# Reading a minibinder's interface with a DNA transposition protein

The starting design is a 94-residue minibinder that rests its first helix, its first strand and some loop residues against a DNA transposition protein from Acetobacteraceae.

Target sequence: MTHASFDERLIRGNSFEHRLSRAISVSLDECSFSRAEVAERMGDVMGIRISENVLNAYASPARERHQISVPRFDALMNVTGDRRLLEFLCMSRGLAVIDRRYLPVVELAYLDAHQHDVARRKRALQRSMMLGR

Starting binder sequence: KKPIDLEDLADDDEDKEIYNQILRLIMEMPVDFDVVEEDGEVTITVFRDGAGSSSGAEGAEILETITVPAADLDAATKRSILERILSVLREAAQ

Predicted structure:
């Protein structure tokens, strides 16, 4: 699948924590499961109880440091299936998330570029040999 | 989606601090609350979770029930509700 990311206008914020909360909120608003069901399913994945009120706090851009833990964030991604949440962590680093099925396509593109570079360098040498005898 | 988010009860910075303390308690203990609006009334149920329960008050021990007309939810009433919830949860913690 192609690159999927959040609309930057929907996740705008002055801090990482603020922007993350907005991203979680957008993901939950677009999710076919209700927030109650997301919290229940996250709890099932982790073998603990997760309160819907706590999930709402993670999604609240106006709240202070009720930051989601990495294990709970992982559970959220599993339950929602929203790859944009993982992409969120990559955006400022010049990285993107793709389905592993597309790795061969990326490798082929690299090989094609390398082949082109090799061909270009070979022609330069051939030209040099013609001039230098 | 929920009928009412309790965060909507927190109008100013002090309300938000009370709400943050409530959240801290429910993150640390098997307690929670539920907020439902029906027929112009808002009902808040504070409860202790039952073993293996999902969301809501199913199989739970009810600690407090607060009912107020939705039309009466002014700033003072919202603060009073937040303070009562926090008080009930603190007593449940010991």
């Amino acid at each position: 699948m192609t690159h999927a990311s959040f609309d930057e206008r929907l996740i705008r914020g002055n801090s990482f924590e603020h922007r993350l909360s907005r991203a979680i909120s957008v993901s939950l608003d677009e999710c076919s499961f209700s927030r109650a069901e997301v919290a229940e399913r996250m709890g099932d994945v982790m073998g603990i109880r997760i309160s819907e009120n706590v999930l709402n706090a993670y999604a609240s851009p106006a709240r202070e440091r009720h930051q989601i833990s990495v294990p709970r964030f992982d559970a959220l991604m599993n339950v929602t299936g929203d790859r944009r949440l993982l992409e969120f962590l990559c955006m400022s680093r010049g990285l993107a998330v793709i389905d592993r099925r597309y790795l061969p396509v990326v490798e082929l593109a690299y090989l094609d570029a390398h082949q082109h570079d090799v061909a270009r360098r070979k022609r330069a040498l051939q030209r040099s040999m013609m001039l230098g005898r | 989606k929920k009928p009412i988010d309790l965060e909507d009860l927190a109008d100013d910075d002090e309300d938000k601090e009370i709400y943050n303390q409530i959240l801290r308690l429910i993150m640390e203990m098997p307690v929670d609350f539920d907020v439902v609006e029906e027929d112009g009334e808002v009902t808040i149920t504070v409860f202790r979770d039952g073993a293996g329960s999902s969301s809501g008050a199913e199989g739970a021990e009810i600690l407090e029930t607060i009912t107020v007309p939705a039309a009466d939810l002014d700033a003072a009433t919202k603060r009073s509700i937040l303070e009562r919830i926090l008080s009930v949860l603190r007593e449940a913690a010991q």

Along the binder's helix, Ile26 and Met27 lie against target Val54, while Leu23 fits among target Asn53, Ala57 and His66. On the strand, binder Asp32 and Phe33 both meet target Asn53. Binder acids also form salt bridges with Arg49 and Arg63 in the target's loops.

All structures and effects here are computed, so each verdict reflects a prediction and not a laboratory measurement. Each variant is compared with the parent sequence, meaning the best design up to that point.

## 1. S55W

Problem: What happens when a small serine in a binder loop becomes tryptophan?

Solution: The predicted effect of S55W is neutral. Ser55 has no stable partner, whereas Trp55 hydrogen-bonds to target Asp44 and lies against target Ile48 and Arg49. These added contacts bring no clear advantage, so serine stays.

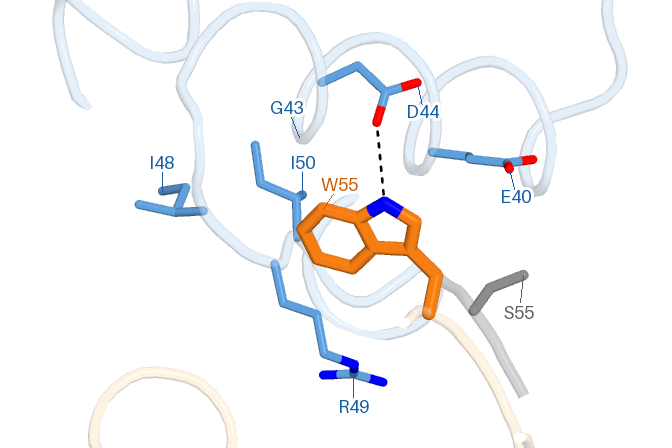
S55W near target Asp44, Ile48 and Arg49, with the old side chain in gray, the new one in orange and target residues in blue. Here and below, any dashes link polar atoms that lie close in one sampled model; the description keeps to bonds found in a majority of the models.

## 2. K1S

Problem: Does the lysine at the binder's N-terminus matter?

Solution: K1S is neutral in the prediction and is not kept. Neither lysine nor serine makes lasting contact with the target, so there is probably little to gain or lose.

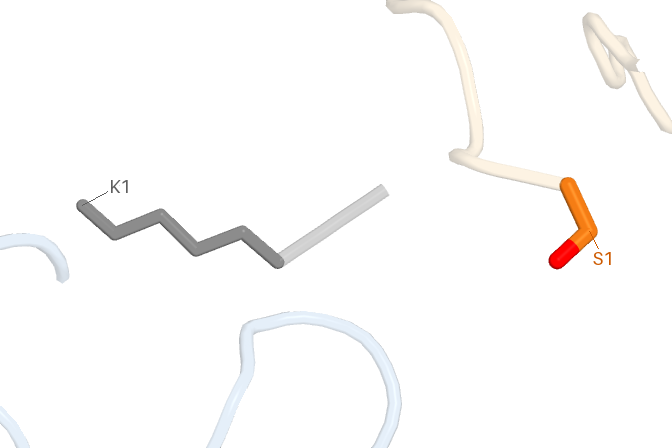
K1S, with no target residue near enough to draw.

## 3. L23Y

Problem: Can tyrosine stand in for Leu23 on the binder's helix?

Solution: L23Y has a negative predicted effect, and leucine stays. Leu23 nestles against target Asn53, Ala57 and His66. The variant cannot be placed reliably, so its contacts are unknown, but a rigid ring with a hydroxyl may fit this space less well.

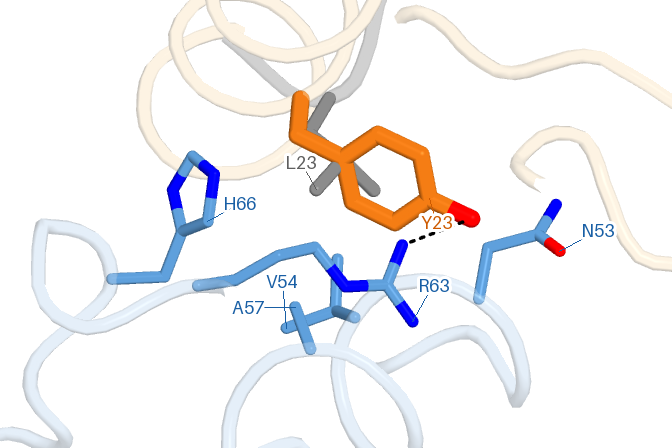
L23Y among target Asn53, Val54, Ala57, Arg63 and His66.

## 4. I26W

Problem: How does the binder respond to a larger hydrophobic residue at position 26?

Solution: For I26W the predicted effect is strongly negative. Ile26 makes a nonpolar contact with target Val54, while the tryptophan variant has no dependable binding pose. The bulky indole may keep the two helices from sitting together. The parent sequence stands.

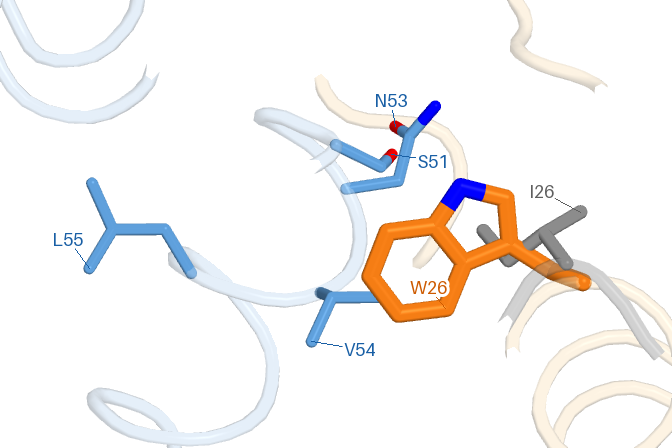
I26W laid onto the parent's pose, beside target Ser51, Asn53, Val54 and Leu55.

## 5. K2Q

Problem: What does removing the charge from binder Lys2 do?

Solution: With K2Q, the predicted effect is neutral, and lysine remains. This loop position has no persistent target contact before or after the mutation.

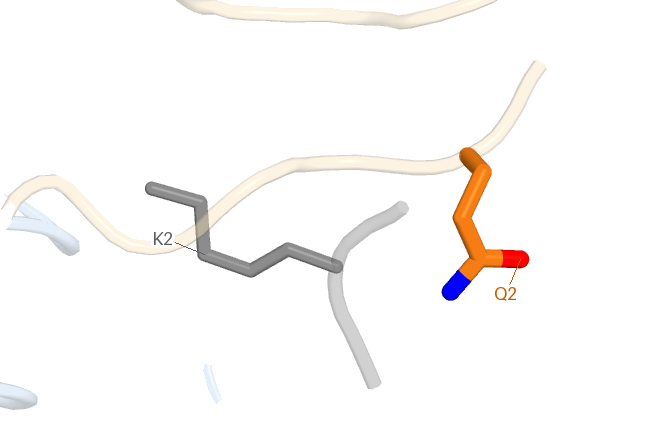
K2Q, with no target residue within drawing range.

## 6. L23K

Problem: Is a flexible, positively charged side chain suited to binder position 23?

Solution: The predicted effect of L23K is strongly negative, so it is dropped. No trustworthy pose emerges to replace leucine's packing against target Asn53, Ala57 and His66. A likely cost is shielding lysine's charge from water with no acid among those neighbours to offset it.

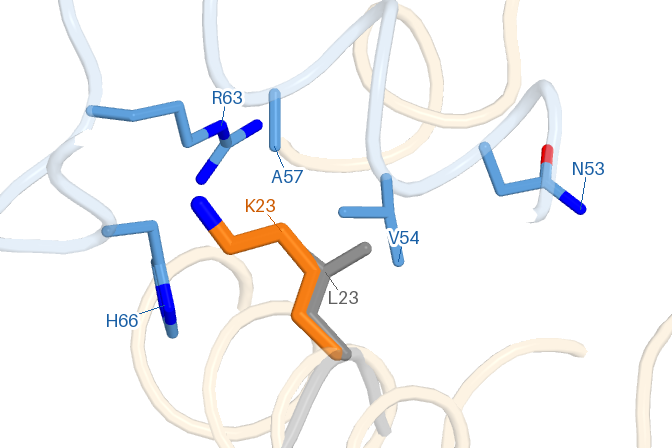
L23K overlaid on the parent's pose, near target Asn53, Ala57, Arg63 and His66.

## 7. L23A

Problem: What if binder Leu23 is trimmed to alanine?

Solution: L23A comes out negative in the prediction and is not adopted. The variant's placement is uncertain. Alanine suits a helix, but its methyl group probably cannot cover the surface that leucine reaches on target Asn53, Ala57 and His66.

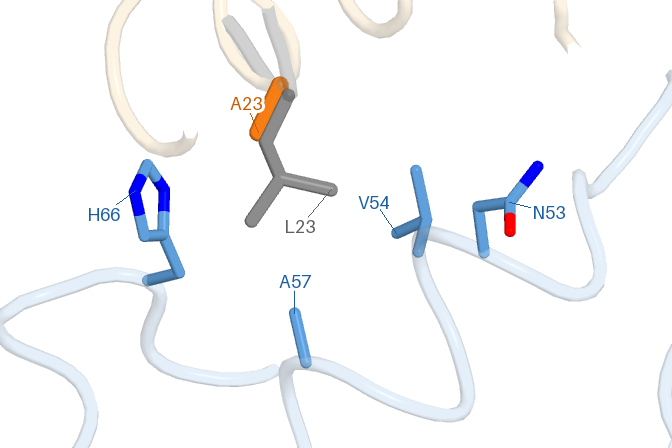
L23A on the parent's pose, with target Asn53, Val54, Ala57 and His66.

## 8. I26Y

Problem: How does tyrosine fare in place of binder Ile26?

Solution: I26Y has a strongly negative predicted effect, and isoleucine remains. Where Ile26 rests on target Val54, the variant yields no reliable arrangement. As with tryptophan, a broad, flat ring may be a poor match for a compact, branched partner.

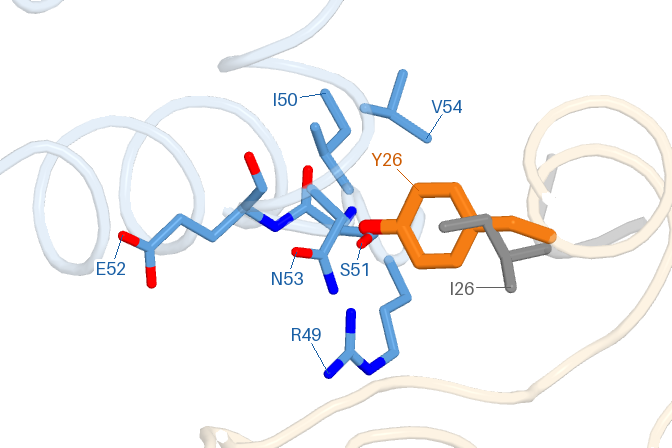
I26Y laid onto the parent's pose, alongside target Arg49 through Val54.

## 9. I26A

Problem: What does a smaller side chain do at binder position 26?

Solution: The predicted effect of I26A is strongly negative too, and it is discarded. Its pose is unresolved, but alanine presumably gives up much of the contact with target Val54. Since larger and smaller residues both fare badly, this position seems to need a particular size and shape.

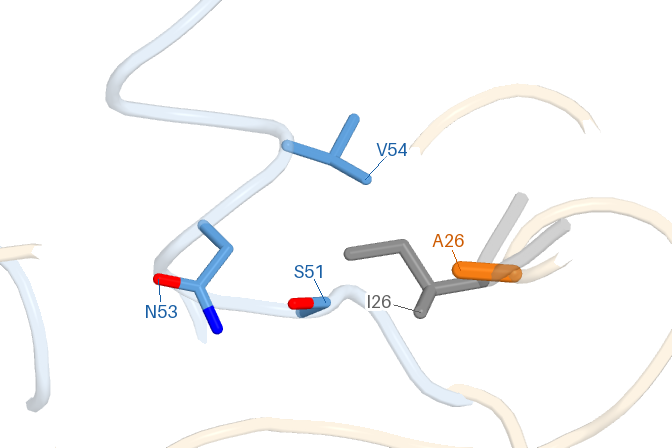
I26A on the parent's pose, facing target Ser51, Asn53 and Val54.

## 10. F33Q

Problem: Can glutamine take over from Phe33 on the binder's strand?

Solution: F33Q is strongly negative in the prediction, so phenylalanine stays. Phe33 lies against target Asn53 and hydrogen-bonds to it through the backbone; the variant has no convincing pose. Glutamine has the same backbone groups, which suggests that the ring matters, either for packing or for holding the strand in position.

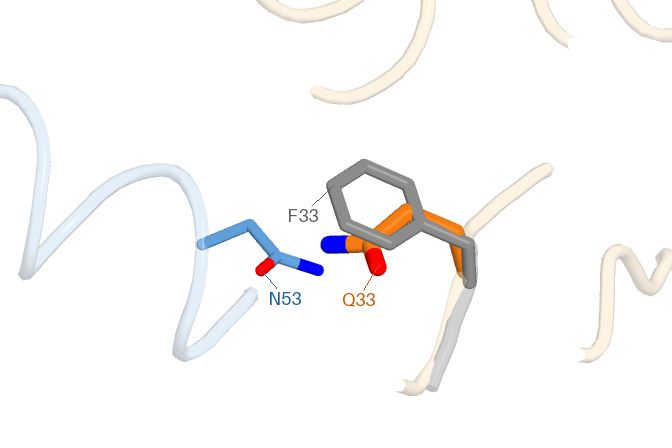
F33Q overlaid on the parent's pose, next to target Asn53.

## 11. D49N

Problem: What follows when the binder's loop residue Asp49 loses its charge?

Solution: D49N has a neutral predicted effect and is not carried forward. Binder Asn49 still touches target Arg49, but the salt bridge is gone. That bridge appears dispensable, perhaps because binder Asp32 also pairs with this arginine in the parent sequence.

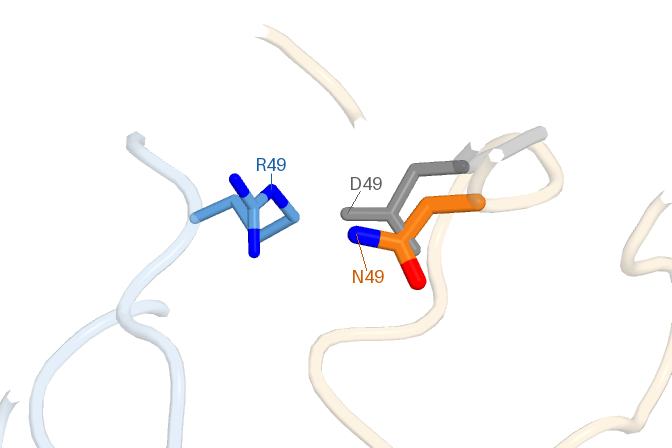
The binder's D49N mutation beside target Arg49.

## 12. D32N

Problem: How does the same acid-to-amide swap play out at binder Asp32?

Solution: For D32N, the predicted effect is strongly negative, and aspartate stays. Asp32 forms a salt bridge with target Arg49 and hydrogen bonds with target Ser51 and Asn53, while the variant cannot be positioned with confidence. Asparagine removes the charge and replaces an acceptor oxygen with a donor group, which probably upsets this network. The same chemical change can thus matter very differently at different sites.

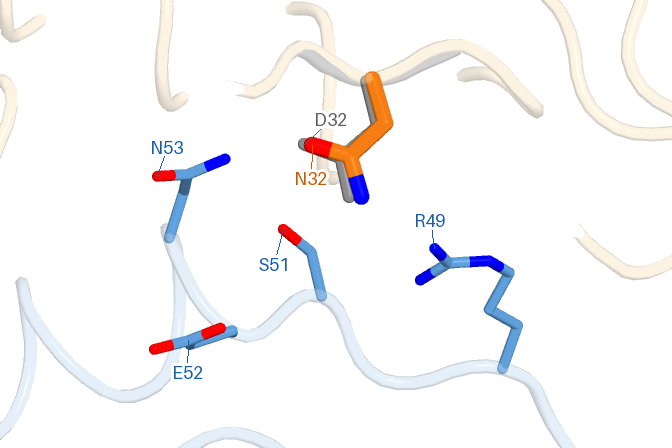
D32N on the parent's pose, with target Arg49, Ser51, Glu52 and Asn53.

## 13. N20F

Problem: What does an aromatic ring do in place of Asn20 on the binder's helix?

Solution: N20F is predicted to be neutral, leaving the parent sequence unchanged. Asn20 touches and hydrogen-bonds to target His66, whereas Phe20 leans on target Glu64 and Arg65. The new packing may roughly balance what is lost.

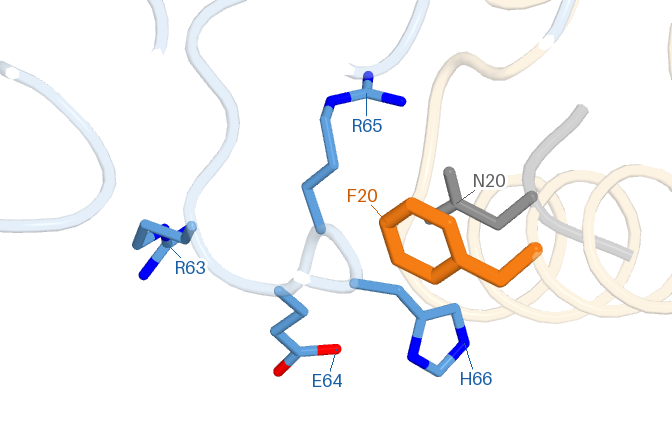
N20F beside target Arg63, Glu64, Arg65 and His66.

## 14. F33E

Problem: Does an acid suit binder position 33?

Solution: F33E produces a strongly negative predicted effect and is set aside. Phenylalanine's packing and backbone bond with target Asn53 give way to an uncertain pose. Together with the glutamine result, this points to loss of the hydrophobic ring as the likely cause, whatever the replacement's charge.

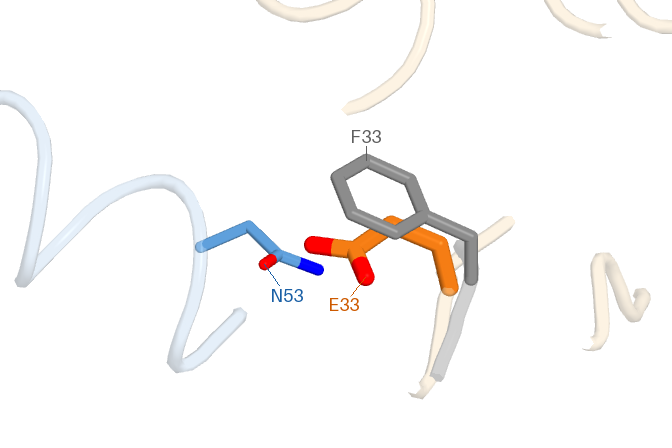
F33E laid onto the parent's pose, near target Asn53.

## 15. E7F

Problem: What happens when phenylalanine replaces the binder's salt-bridging loop residue Glu7?

Solution: The predicted effect of E7F is positive, and this variant becomes the parent sequence. Glu7 hydrogen-bonds to target Ser60 and both touches and pairs with target Arg63. Phe7 gives up those polar bonds and lies against target Ala62 and Arg63. Elsewhere, binder Leu23 loses contact with target Ala57.

An aromatic ring can cover alanine's methyl group and arginine's long side chain. That may be worth more here than polar bonds that must compete with water.

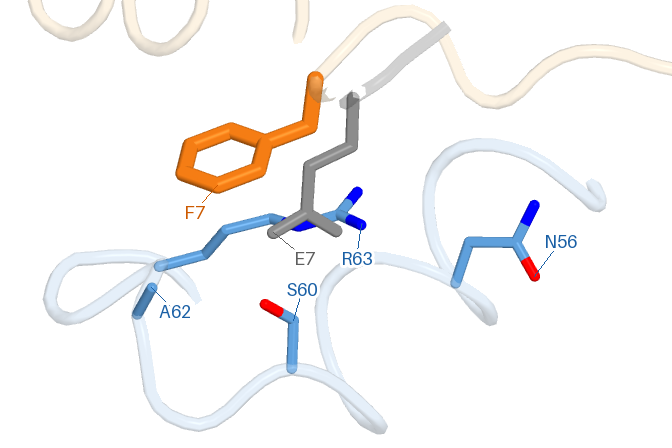
E7F with target Asn56, Ser60, Ala62 and Arg63.

## 16. L23E

Problem: With Phe7 in place, how does a negative charge fare at binder position 23?

Solution: L23E has a strongly negative predicted effect, so leucine is retained. Leu23 touches target Asn53 and His66 in this parent, and the variant lacks a reliable pose. Both charged replacements cost more than tyrosine or alanine, consistent with a sheltered site that prefers a medium-sized nonpolar residue.

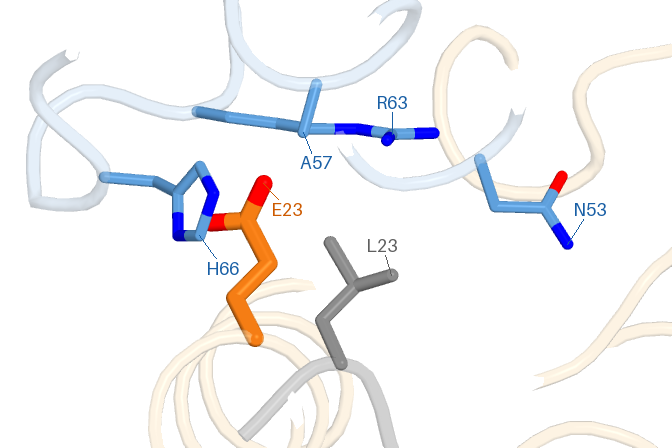
L23E among target Asn53, Ala57, Arg63 and His66.

## 17. N20E

Problem: What about glutamate one helical turn away, at binder position 20?

Solution: The prediction for N20E is neutral, and asparagine stays. Asn20 rests against target Arg65 and His66, hydrogen-bonding to the latter. Glu20 keeps a bond to His66 and adds a salt bridge to target Arg63, while binder Leu23 picks up target Val54 and Ala57. The contacts do not explain why no benefit follows.

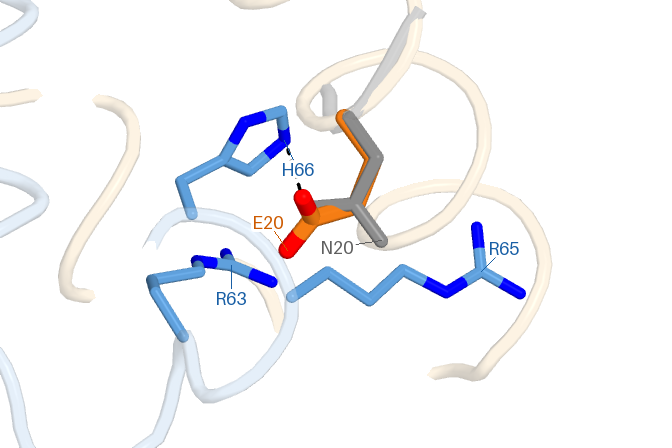
N20E near target Arg63, Arg65 and His66.

## 18. G50E

Problem: Does it matter if the binder's loop residue Gly50 becomes glutamate?

Solution: G50E has a positive predicted effect and joins E7F in the parent sequence. Neither residue holds a steady contact with the target, and neighbouring binder Asp49 loses its salt bridge to target Arg49, so the contacts leave the gain unexplained. A less flexible loop or longer-range attraction to the target's arginines are only possibilities.

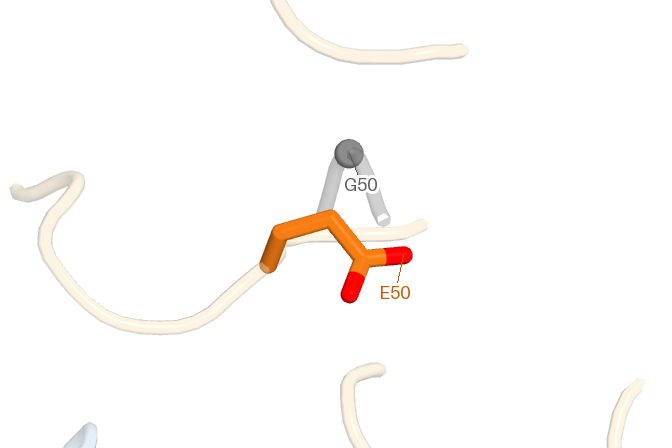
G50E, with no target residue close enough to appear.

## 19. R24D

Problem: What does reversing the charge at Arg24 on the binder's helix do?

Solution: For R24D the predicted effect is strongly positive, and the mutation is kept. Arg24 only grazes target His66, whereas Asp24 hydrogen-bonds to it and forms a salt bridge with target Arg65. Binder Asp49 regains its bridge to target Arg49, and binder Asn20 loses its hydrogen bond to target His66.

The likely explanation is charge matching: a positive side chain facing an arginine-bearing loop is replaced by one that can pair with it.

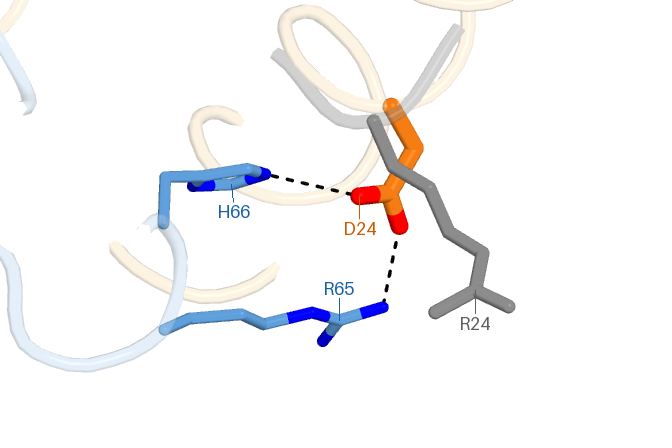
R24D facing target Arg65 and His66.

## The resulting design

The best design overall carries E7F, G50E and R24D. It ranks far above the start in the predictions, and its interface is modelled with confidence.

Final binder sequence: KKPIDLFDLADDDEDKEIYNQILDLIMEMPVDFDVVEEDGEVTITVFRDEAGSSSGAEGAEILETITVPAADLDAATKRSILERILSVLREAAQ

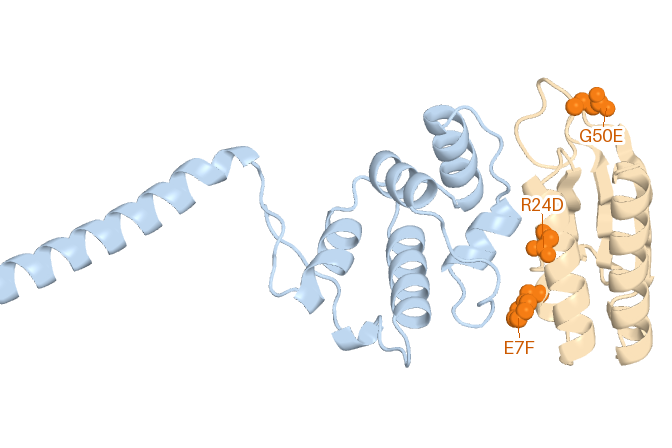
The whole final complex, with the target in pale blue, the binder in pale orange and side chains that differ from the start as orange spheres.

## What this target wants from a binder

The predictions favor a closely fitted nonpolar centre. Binder Ile26 lies on target Val54 alongside Met27, and binder Leu23 touches target His66. Positions 23 and 26 do best with their branched aliphatic side chains. Avoid large aromatics or alanine at either, and especially a charge at 23.

On the strand, the predictions favor an acid at binder position 32, where aspartate links target Arg49, Ser51 and Asn53, and a hydrophobic ring at 33 against target Asn53. Neutralizing the first or making the second polar is very costly.

Around the target loop from Ala62 to His66, they favor phenylalanine at binder position 7 and aspartate over arginine at 24. In the final model, binder Asp5 and Glu17 also pair with target Arg63 and Arg65, respectively, though neither is tested by mutation. Glutamate is preferred to glycine at binder position 50 for unclear reasons.

The mutations tried at binder positions 1, 2, 20, 49 and 55 change little, even when they add contacts. The predictions favor preserving the helix and strand anchors while matching shape and charge along the target's arginine-bearing loop.